User: The target is a cold-shock protein: MANGSVDFFNDTGGYGFISTEDADEDVFFHMEDIGGADLVEGTDIEFDIEQAPKGPRATNIVRA
The starting binder is an antibody Fv: VH: EVKLEESGGGLVQPGGSMKLSCAASGFPFRKNRQDWVRQSPEKGLEWVAEIMYKRRGYATNYAESVKGRFTISRDDSRSVVYLQMNNLKPEDTGIYYCTGVEQQYWGQGTTLTVSS VL: DIVLTQSPASLAVSLGQRATISCRASESLKLGNIIFLNWFQQKAGQPPKFLIYAASKRGSGVPARFSGSGSGTDFSLIIHPVEEDDTAVYFCQQTVSDEETFGGGTKLEIK

Predicted structure:
Amino acid sequence: MANGSVDFFNDTGGYGFISTEDADEDVFFHMEDIGGADLVEGTDIEFDIEQAPKGPRATNIVRA
Amino acid sequence: EVKLEESGGGLVQPGGSMKLSCAASGFPFRKNRQDWVRQSPEKGLEWVAEIMYKRRGYATNYAESVKGRFTISRDDSRSVVYLQMNNLKPEDTGIYYCTGVEQQYWGQGTTLTVSS
Amino acid sequence: DIVLTQSPASLAVSLGQRATISCRASESLKLGNIIFLNWFQQKAGQPPKFLIYAASKRGSGVPARFSGSGSGTDFSLIIHPVEEDDTAVYFCQQTVSDEETFGGGTKLEIK
Repeated sequence: MANGSVDFFNDTGGYGFISTEDADEDVFFHMEDIGGADLVEGTDIEFDIEQAPKGPRATNIVRA
Repeated sequence: EVKLEESGGGLVQPGGSMKLSCAASGFPFRKNRQDWVRQSPEKGLEWVAEIMYKRRGYATNYAESVKGRFTISRDDSRSVVYLQMNNLKPEDTGIYYCTGVEQQYWGQGTTLTVSS
Repeated sequence: DIVLTQSPASLAVSLGQRATISCRASESLKLGNIIFLNWFQQKAGQPPKFLIYAASKRGSGVPARFSGSGSGTDFSLIIHPVEEDDTAVYFCQQTVSDEETFGGGTKLEIK
């Protein structure tokens, strides 16, 4: 499990980016992977990083 | 609101050149990969090219069918992505879409017709 | 390239019934814990619209009557109950490889 914070979140578009020291770049996520809509920019979270062909993806996102 | 507006399509003869533009707004352009996808009745949807963001060195990839003829580029200060298309062939005919945010958003497309 | 084969090429379904659209991949679309199979809906005169990602997860604002299933190489898009607004062509797409590919499309008509 990695740690980080929500850097950007578009509630209408259902996606965002995570800032973390556990990756070399911000990590993309879909809102469906967080189980709800209660994230705002700056929220501390724990998540798994999946290496994907077009960049890292976050899954299993929970509030820290 | 996310907006992607393609322009620059038209009629061109085989062997000619054309440059497409896509003006983007409403999302963090600098964090996102940008793609071009085209559509024709004969071949359906075909991914054409991608360009990564600055952290990934603006790396590019191309479909084999366009490699060496097409060049994708971007201007982060203007939030515009381009597709330079050279040595055009009739099979390049189609509607060209610009996409953003992991292809969640598509523009309305611009039509390229390559015909004698 | 990874080839995506959709079937049927077209189908007509009565209002309120179930539509099932198949997409078969020439190789696995799974990398790690993520399946890189998306579905798009395209209505006449419009660009494709993002519908399903990771084989089974709905995009933002997509009605619950759209669902996806499958893993590995065999995938389905299920629409139940079918509504008049669902008349469209549906495409699957893989993004597991650098050269992304789309299926040939399946045209859905409402009887």
Where does it sit on the target?

Advisor: It covers an aromatic patch formed by the target's Phe8, Tyr15, Phe17, Phe28 and His30, along with the loop carrying Lys54 and acidic residues such as Glu25 and Asp33. Binder residues take H: or L: for the heavy or light chain, target residues have no prefix, and numbering is sequential along each chain. All structures and binding effects here are computed, not measured.

User: What does H:Q104M do in CDR-H3?

Advisor: It is predicted to strengthen binding and becomes the running best. The glutamine only brushes Gly13, Tyr15, Phe28 and His30, whereas methionine packs against Tyr15 and His30. A flexible, nonpolar side chain probably suits these rings better than an amide.

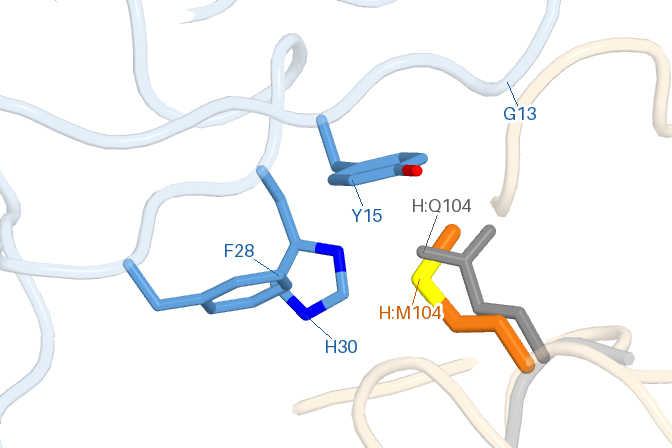
H:Q104M is shown near Gly13, Tyr15, Phe28 and His30, with the old side chain gray, the new one orange and target residues blue. Here and below, any dashes link polar atoms that lie close in one sampled model; a bond that most other predictions lack is treated as absent in the text.

User: What about adding H:N32L, H:R33A and L:N33S?

Advisor: Predicted affinity increases, and all three carry forward. In CDR-H1, H:Leu32 reaches Phe28 as well as the Phe17 that asparagine touches. H:Ala33 removes a positive charge beside Lys54, which gains a salt bridge with H:Asp35. In CDR-L1, L:Ser33 keeps hydrogen bonding to Glu50. Better packing and less repulsion are plausible reasons, though the trial isolates neither.

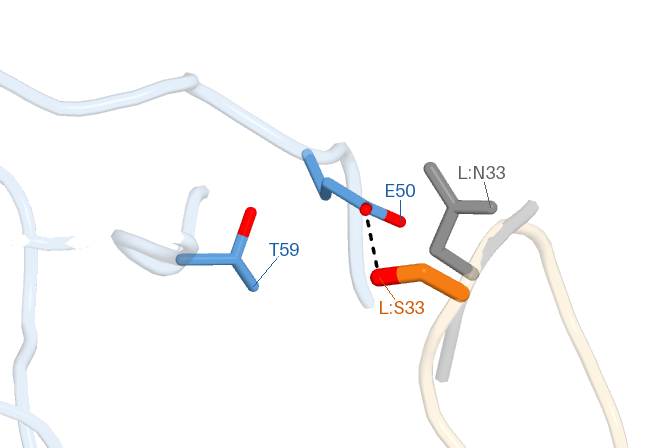
L:N33S is shown with Glu50 and Thr59.

User: How do H:M52L, H:E102M and H:Y105S fare?

Advisor: This design ranks higher and becomes the running best. In CDR-H3, H:Met102 gives up glutamate's salt bridge to Arg57 but still lies against Phe28 and Lys54. H:Leu52 loosens contact with Lys54, and H:Ser105 has no lasting target contact. Elsewhere, H:Pro28 gains Tyr15 as H:Met104 loses it. An uncharged neighbor may suit Phe28, but the credit belongs to the set.

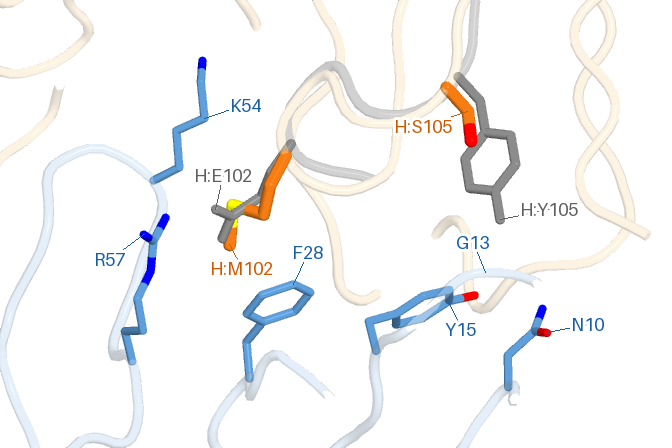
H:E102M and H:Y105S are shown with Tyr15, Phe28, Lys54 and Arg57.

User: What happens with H:R56A?

Advisor: It is predicted to weaken binding, so the arginine stays. From CDR-H2, H:Arg56 forms a salt bridge with Glu25 and a hydrogen bond with Gln51. Alanine makes neither, suggesting that reach and positive charge matter here.

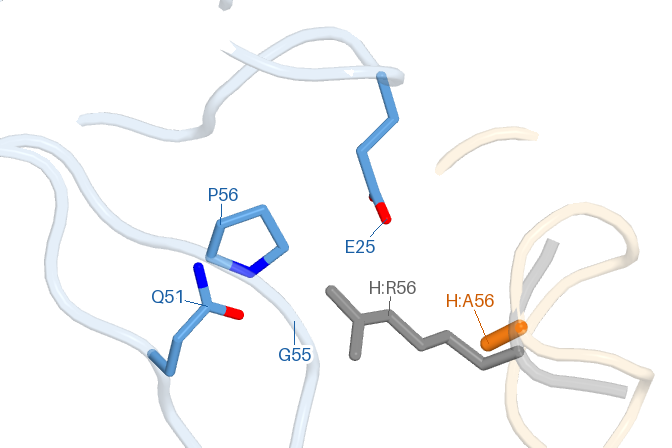
H:R56A is shown with Glu25, Gln51, Gly55 and Pro56.

User: And H:D35Y, H:Q103L and L:K57F together?

Advisor: They rank far lower than the running best and are dropped. They remove the charges that pair H:Asp35 with Lys54 and L:Lys57 with Asp33, while H:Gln103 has only a glancing contact with Lys54 to lose. The new complex cannot be placed reliably, so what the replacements touch is unknown.

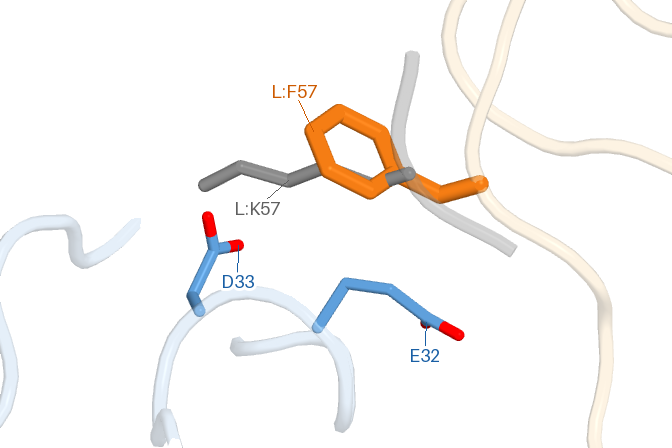
L:K57F is shown with Glu32 and Asp33.

User: What does H:V101P do?

Advisor: Predicted affinity decreases, and valine is kept. Both residues rest on Tyr15 from CDR-H3, although the variant loses the contact between L:Leu31 and Pro53. Proline may constrain the loop unfavorably, but the local contacts do not explain the result.

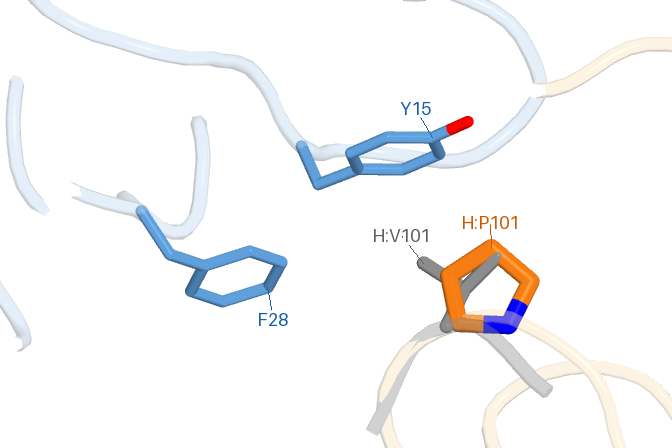
H:V101P is shown with Tyr15 and Phe28.

User: How about H:L52N in CDR-H2?

Advisor: The variant is expected to be a weaker binder, so leucine stays. Either side chain merely grazes Pro53 and Lys54. Elsewhere, packing is lost between H:Arg55 and Asp24 and between L:Leu31 and Pro53, while H:Arg56 gains Gly55, so the effect may be indirect.

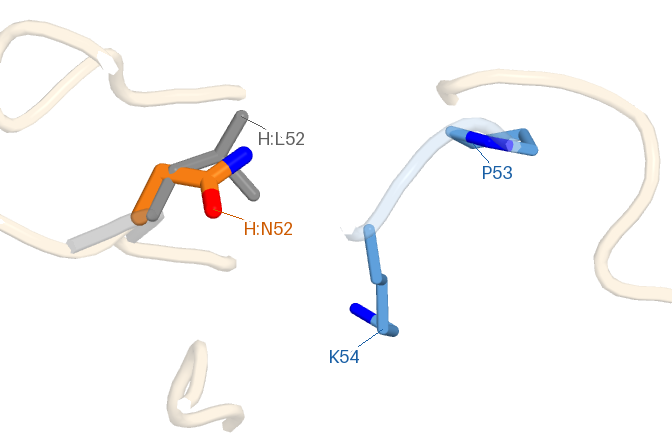
H:L52N is shown with Pro53 and Lys54.

User: What comes of H:A33Y, H:R55Q and H:R56Q?

Advisor: The combination ranks lower and is set aside. H:Gln55 loses arginine's hydrogen bond to the Asp24 backbone, and H:Gln56 offers Glu25 a hydrogen bond in place of a salt bridge. H:Tyr33 still touches Lys54, but the bridge from H:Asp35 disappears. Poorer charge pairing in both places is a likely cost.

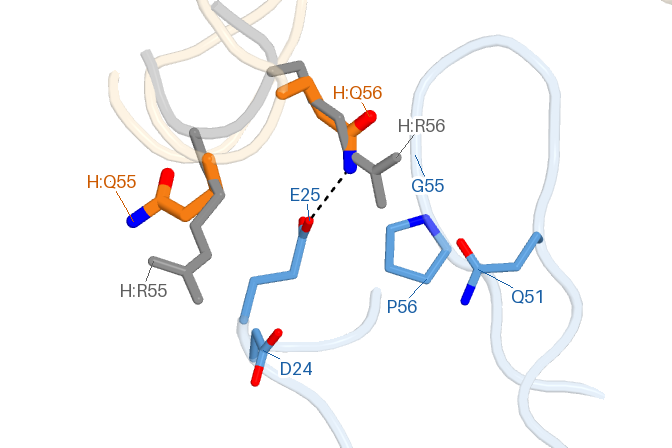
H:R55Q and H:R56Q are shown with Asp24, Glu25 and Gln51.

User: And a trial of H:F27L, H:L32T and H:Y53I?

Advisor: These are predicted to weaken binding and are not kept. H:Thr32 hardly reaches Phe17, where leucine covers both Phe17 and Phe28. H:Ile53 lacks the hydroxyl with which tyrosine can hydrogen bond to Glu25. H:Leu27, like the phenylalanine, only skims Tyr15, so the other two changes look more responsible.

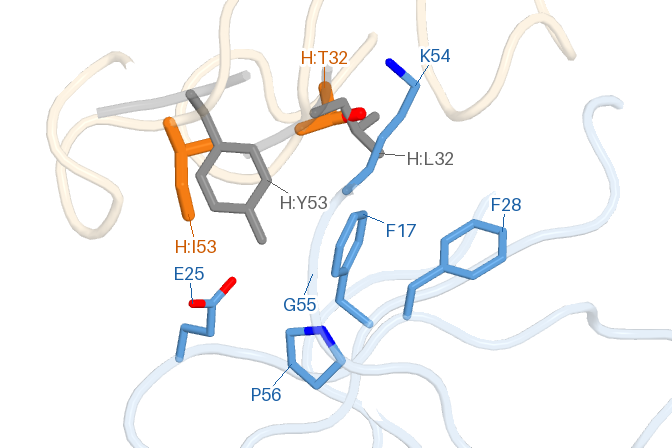
H:Y53I and H:L32T are shown with Phe17, Glu25 and Phe28.

User: What about the framework change L:Y53D?

Advisor: Predicted affinity decreases, so tyrosine remains. Its ring lies against His30, Glu32 and Asp33, and it hydrogen bonds to Asp33. Aspartate keeps contact with His30 and gains a salt bridge to Arg57, but puts a negative charge near Asp33. Repulsion and lost packing apparently outweigh the new bridge.

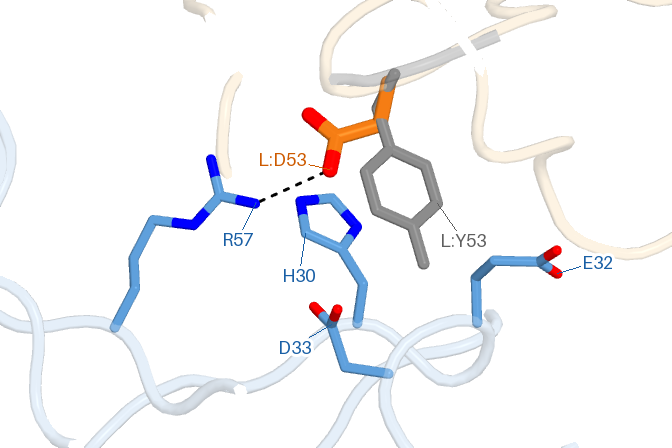
L:Y53D is shown with His30, Glu32, Asp33 and Arg57.

User: How do H:L32W, H:R55H and L:K57N compare with the running best?

Advisor: The design is expected to be a much weaker binder and is discarded. H:Trp32 keeps Phe17 and Phe28 and extends to Lys54 and Gly55, while H:Ala33 and H:Met102 lose their packing on Lys54, which suggests crowding. H:His55 still contacts Asp24 and Glu25 but is probably mostly neutral, and L:Asn57 loses the Asp33 salt bridge. Any of these could contribute.

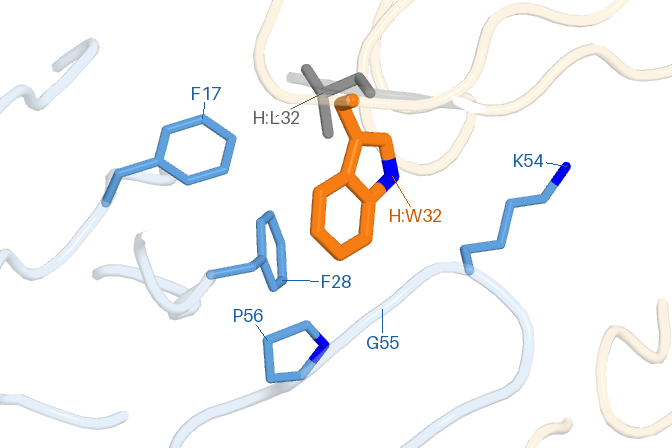
H:L32W is shown with Phe17, Phe28, Lys54 and Gly55.

User: What follows from H:M102E, L:F36L and L:G59V?

Advisor: They rank lower, leaving the running best in place. H:Glu102 recovers the Arg57 salt bridge but no longer packs against Lys54. In CDR-L1, the smaller L:Leu36 keeps Pro53 and loses Ala52. L:Val59, like the glycine, makes no steady contact. The bridge seems not to repay thinner packing along the Lys54 loop.

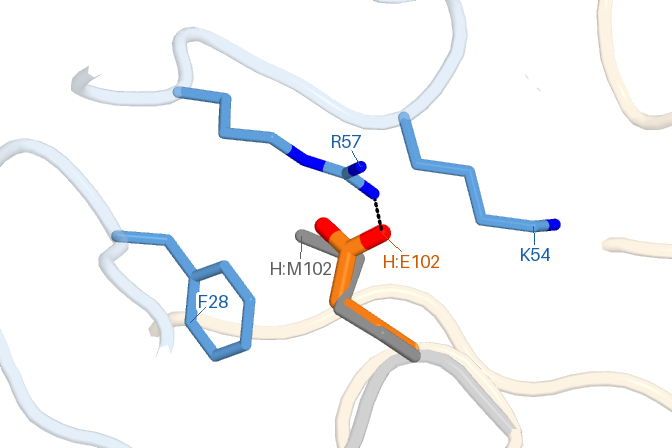
H:M102E is shown with Phe28, Lys54 and Arg57.

User: And H:G26V, H:D35Y and H:E50D?

Advisor: Predicted affinity is about unchanged, and the running best stays. H:Tyr35 trades a salt bridge for packing against Lys54, while H:Asp50 preserves glutamate's bridge to that lysine. H:Val26 loses glycine's faint contacts, but neighboring H:Phe27 gains Phe8 and Tyr15. H:Asp35 thus appears replaceable, at least in this company.

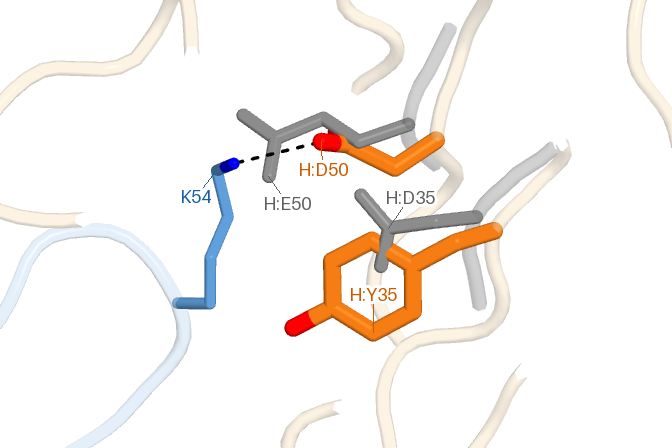
H:E50D and H:D35Y are shown with Lys54.

User: What does H:Q103E do in CDR-H3?

Advisor: It is predicted to weaken binding and is not adopted. Glutamine lightly touches Lys54, but glutamate settles against Tyr15 instead of pairing with the lysine. An unpaired charge on the aromatic patch may be costly to strip of water.

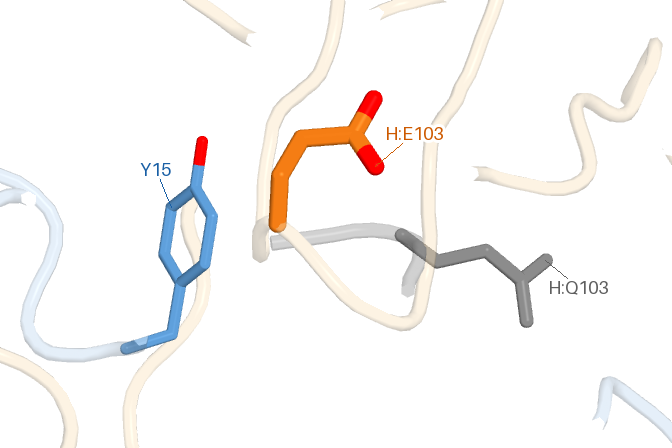
H:Q103E is shown with Tyr15, with the old binder laid onto the new pose.

User: How about H:P28I, H:L32I and H:R56K?

Advisor: Predicted affinity decreases sharply, so none is kept. H:Pro28 spans Phe8, Tyr15 and Phe17, whereas isoleucine there meets only Phe8. H:Ile32 keeps Phe17 but exchanges Phe28 for Tyr15. H:Lys56 retains the Glu25 salt bridge without the hydrogen bond to Gln51. Charge and nonpolar character are preserved, so shape probably matters too.

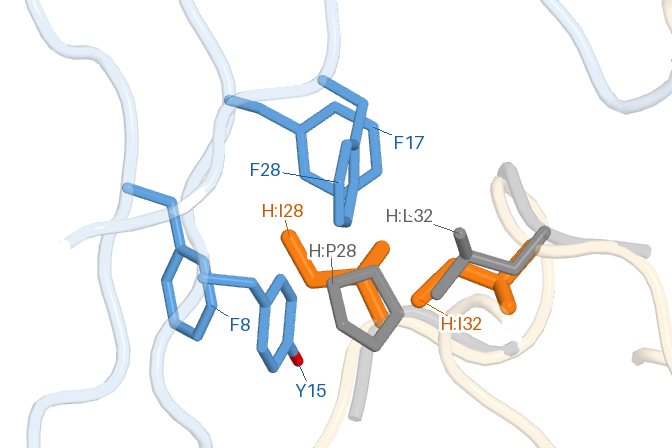
H:P28I and H:L32I are shown with Phe8, Tyr15, Phe17 and Phe28.

User: What happens with H:Y53K, H:R55S and H:M102E?

Advisor: This variant ranks lower and is dropped. H:Lys53 forms a salt bridge with Glu25 in place of tyrosine's packing and hydrogen bond. H:Ser55 bonds to Glu25 but lets go of Asp24, and H:Glu102 again swaps Lys54 packing for an Arg57 bridge. The added charge pairs seem worth less than the contacts they replace.

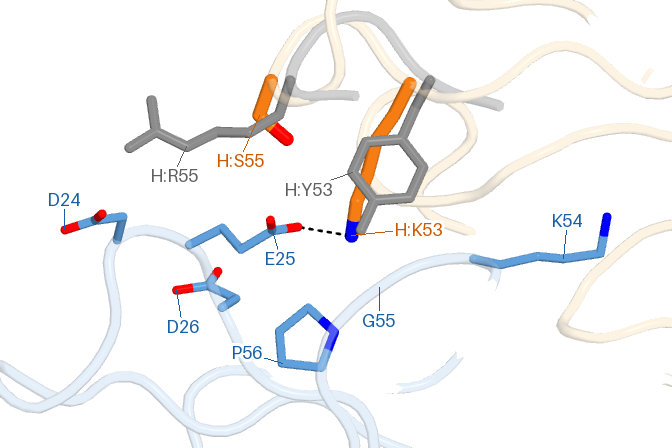
H:Y53K and H:R55S are shown with Asp24, Glu25 and Asp26.

User: And H:L32V, H:D35T and L:Y53L?

Advisor: Together they are predicted to weaken binding greatly, and the running best holds. The shorter H:Val32 keeps Phe17 but misses Phe28, and H:Thr35 loses the Lys54 salt bridge. L:Leu53 retains His30 without tyrosine's contacts to Glu32 and Asp33. Losses across several parts of the site probably add up.

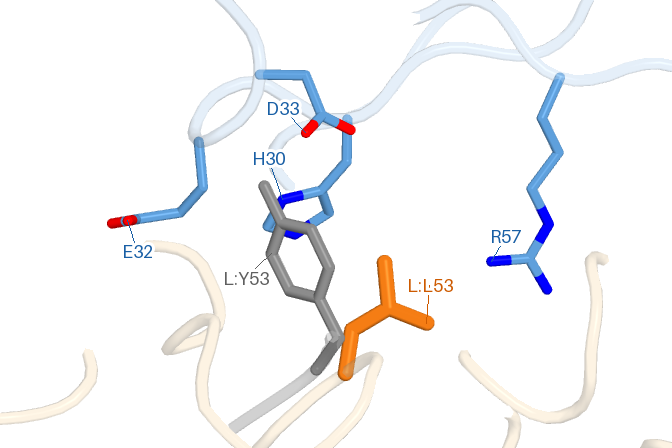
L:Y53L is shown with His30, Glu32, Asp33 and Arg57.

User: What do L:S33Y, L:I34S and L:F36Q do in CDR-L1?

Advisor: The result is expected to be a weaker binder and is not carried forward. L:Tyr33 loses serine's hydrogen bond to Glu50. L:Ser34 and L:Gln36 both bond to Glu50 instead, but give up isoleucine's packing on Glu50, Arg57 and Thr59 and phenylalanine's on Ala52 and Pro53. This surface seems to prefer nonpolar cover.

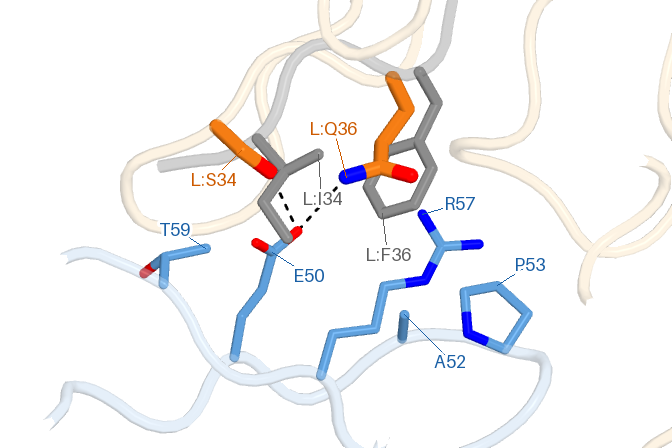
L:I34S and L:F36Q are shown with Glu50, Ala52, Pro53, Arg57 and Thr59.

User: Which design is best overall?

Advisor: The one carrying H:N32L, H:R33A, H:M52L, H:E102M, H:Q104M, H:Y105S and L:N33S, which ranks far higher than the start. Its sequence is: VH: EVKLEESGGGLVQPGGSMKLSCAASGFPFRKLAQDWVRQSPEKGLEWVAEILYKRRGYATNYAESVKGRFTISRDDSRSVVYLQMNNLKPEDTGIYYCTGVMQMSWGQGTTLTVSS VL: DIVLTQSPASLAVSLGQRATISCRASESLKLGSIIFLNWFQQKAGQPPKFLIYAASKRGSGVPARFSGSGSGTDFSLIIHPVEEDDTAVYFCQQTVSDEETFGGGTKLEIK

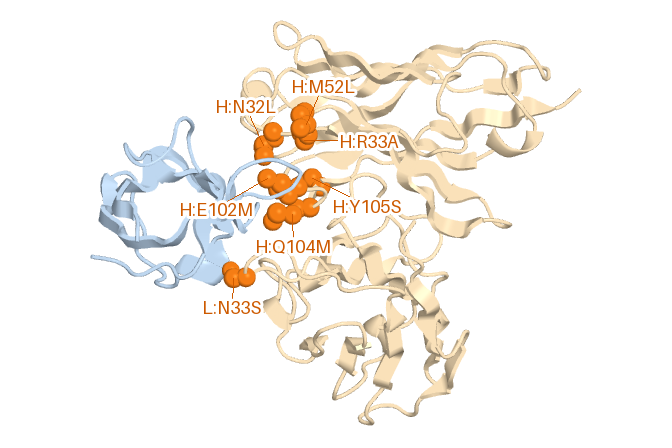
The whole final complex is shown with the target pale blue, the binder pale orange and side chains that differ from the start as orange spheres.

User: What does this target want from a binder?

Advisor: The predictions favor well-fitted nonpolar side chains over the aromatic patch: H:Pro28, H:Leu32, H:Val101, H:Met102 and H:Met104. Only H:Met104 shows its benefit over the starting residue in isolation, as the other gains come in groups. Around Lys54, they favor a small, neutral H:Ala33 and acidic partners such as H:Glu50, L:Glu100 and the apparently replaceable H:Asp35.

The target's acidic residues are best matched by positive charges and hydrogen bond donors: H:Tyr53, H:Arg55 and H:Arg56 around Asp24 and Glu25, and L:Tyr53 and L:Lys57 at Asp33. H:Lys31 pairs with Asp7 and Asp26, though no trial tests it. L:Ile34 and L:Phe36 supply nonpolar cover around Glu50 and Pro53.

The predictions argue against acids at H:Gln103 or L:Tyr53, proline at H:Val101, asparagine at H:Leu52 and trimming H:Arg56. With less certainty, since these changes come in groups, they also disfavor reshaping H:Leu32, placing a positive charge beside Lys54 and trading broad packing for new polar contacts.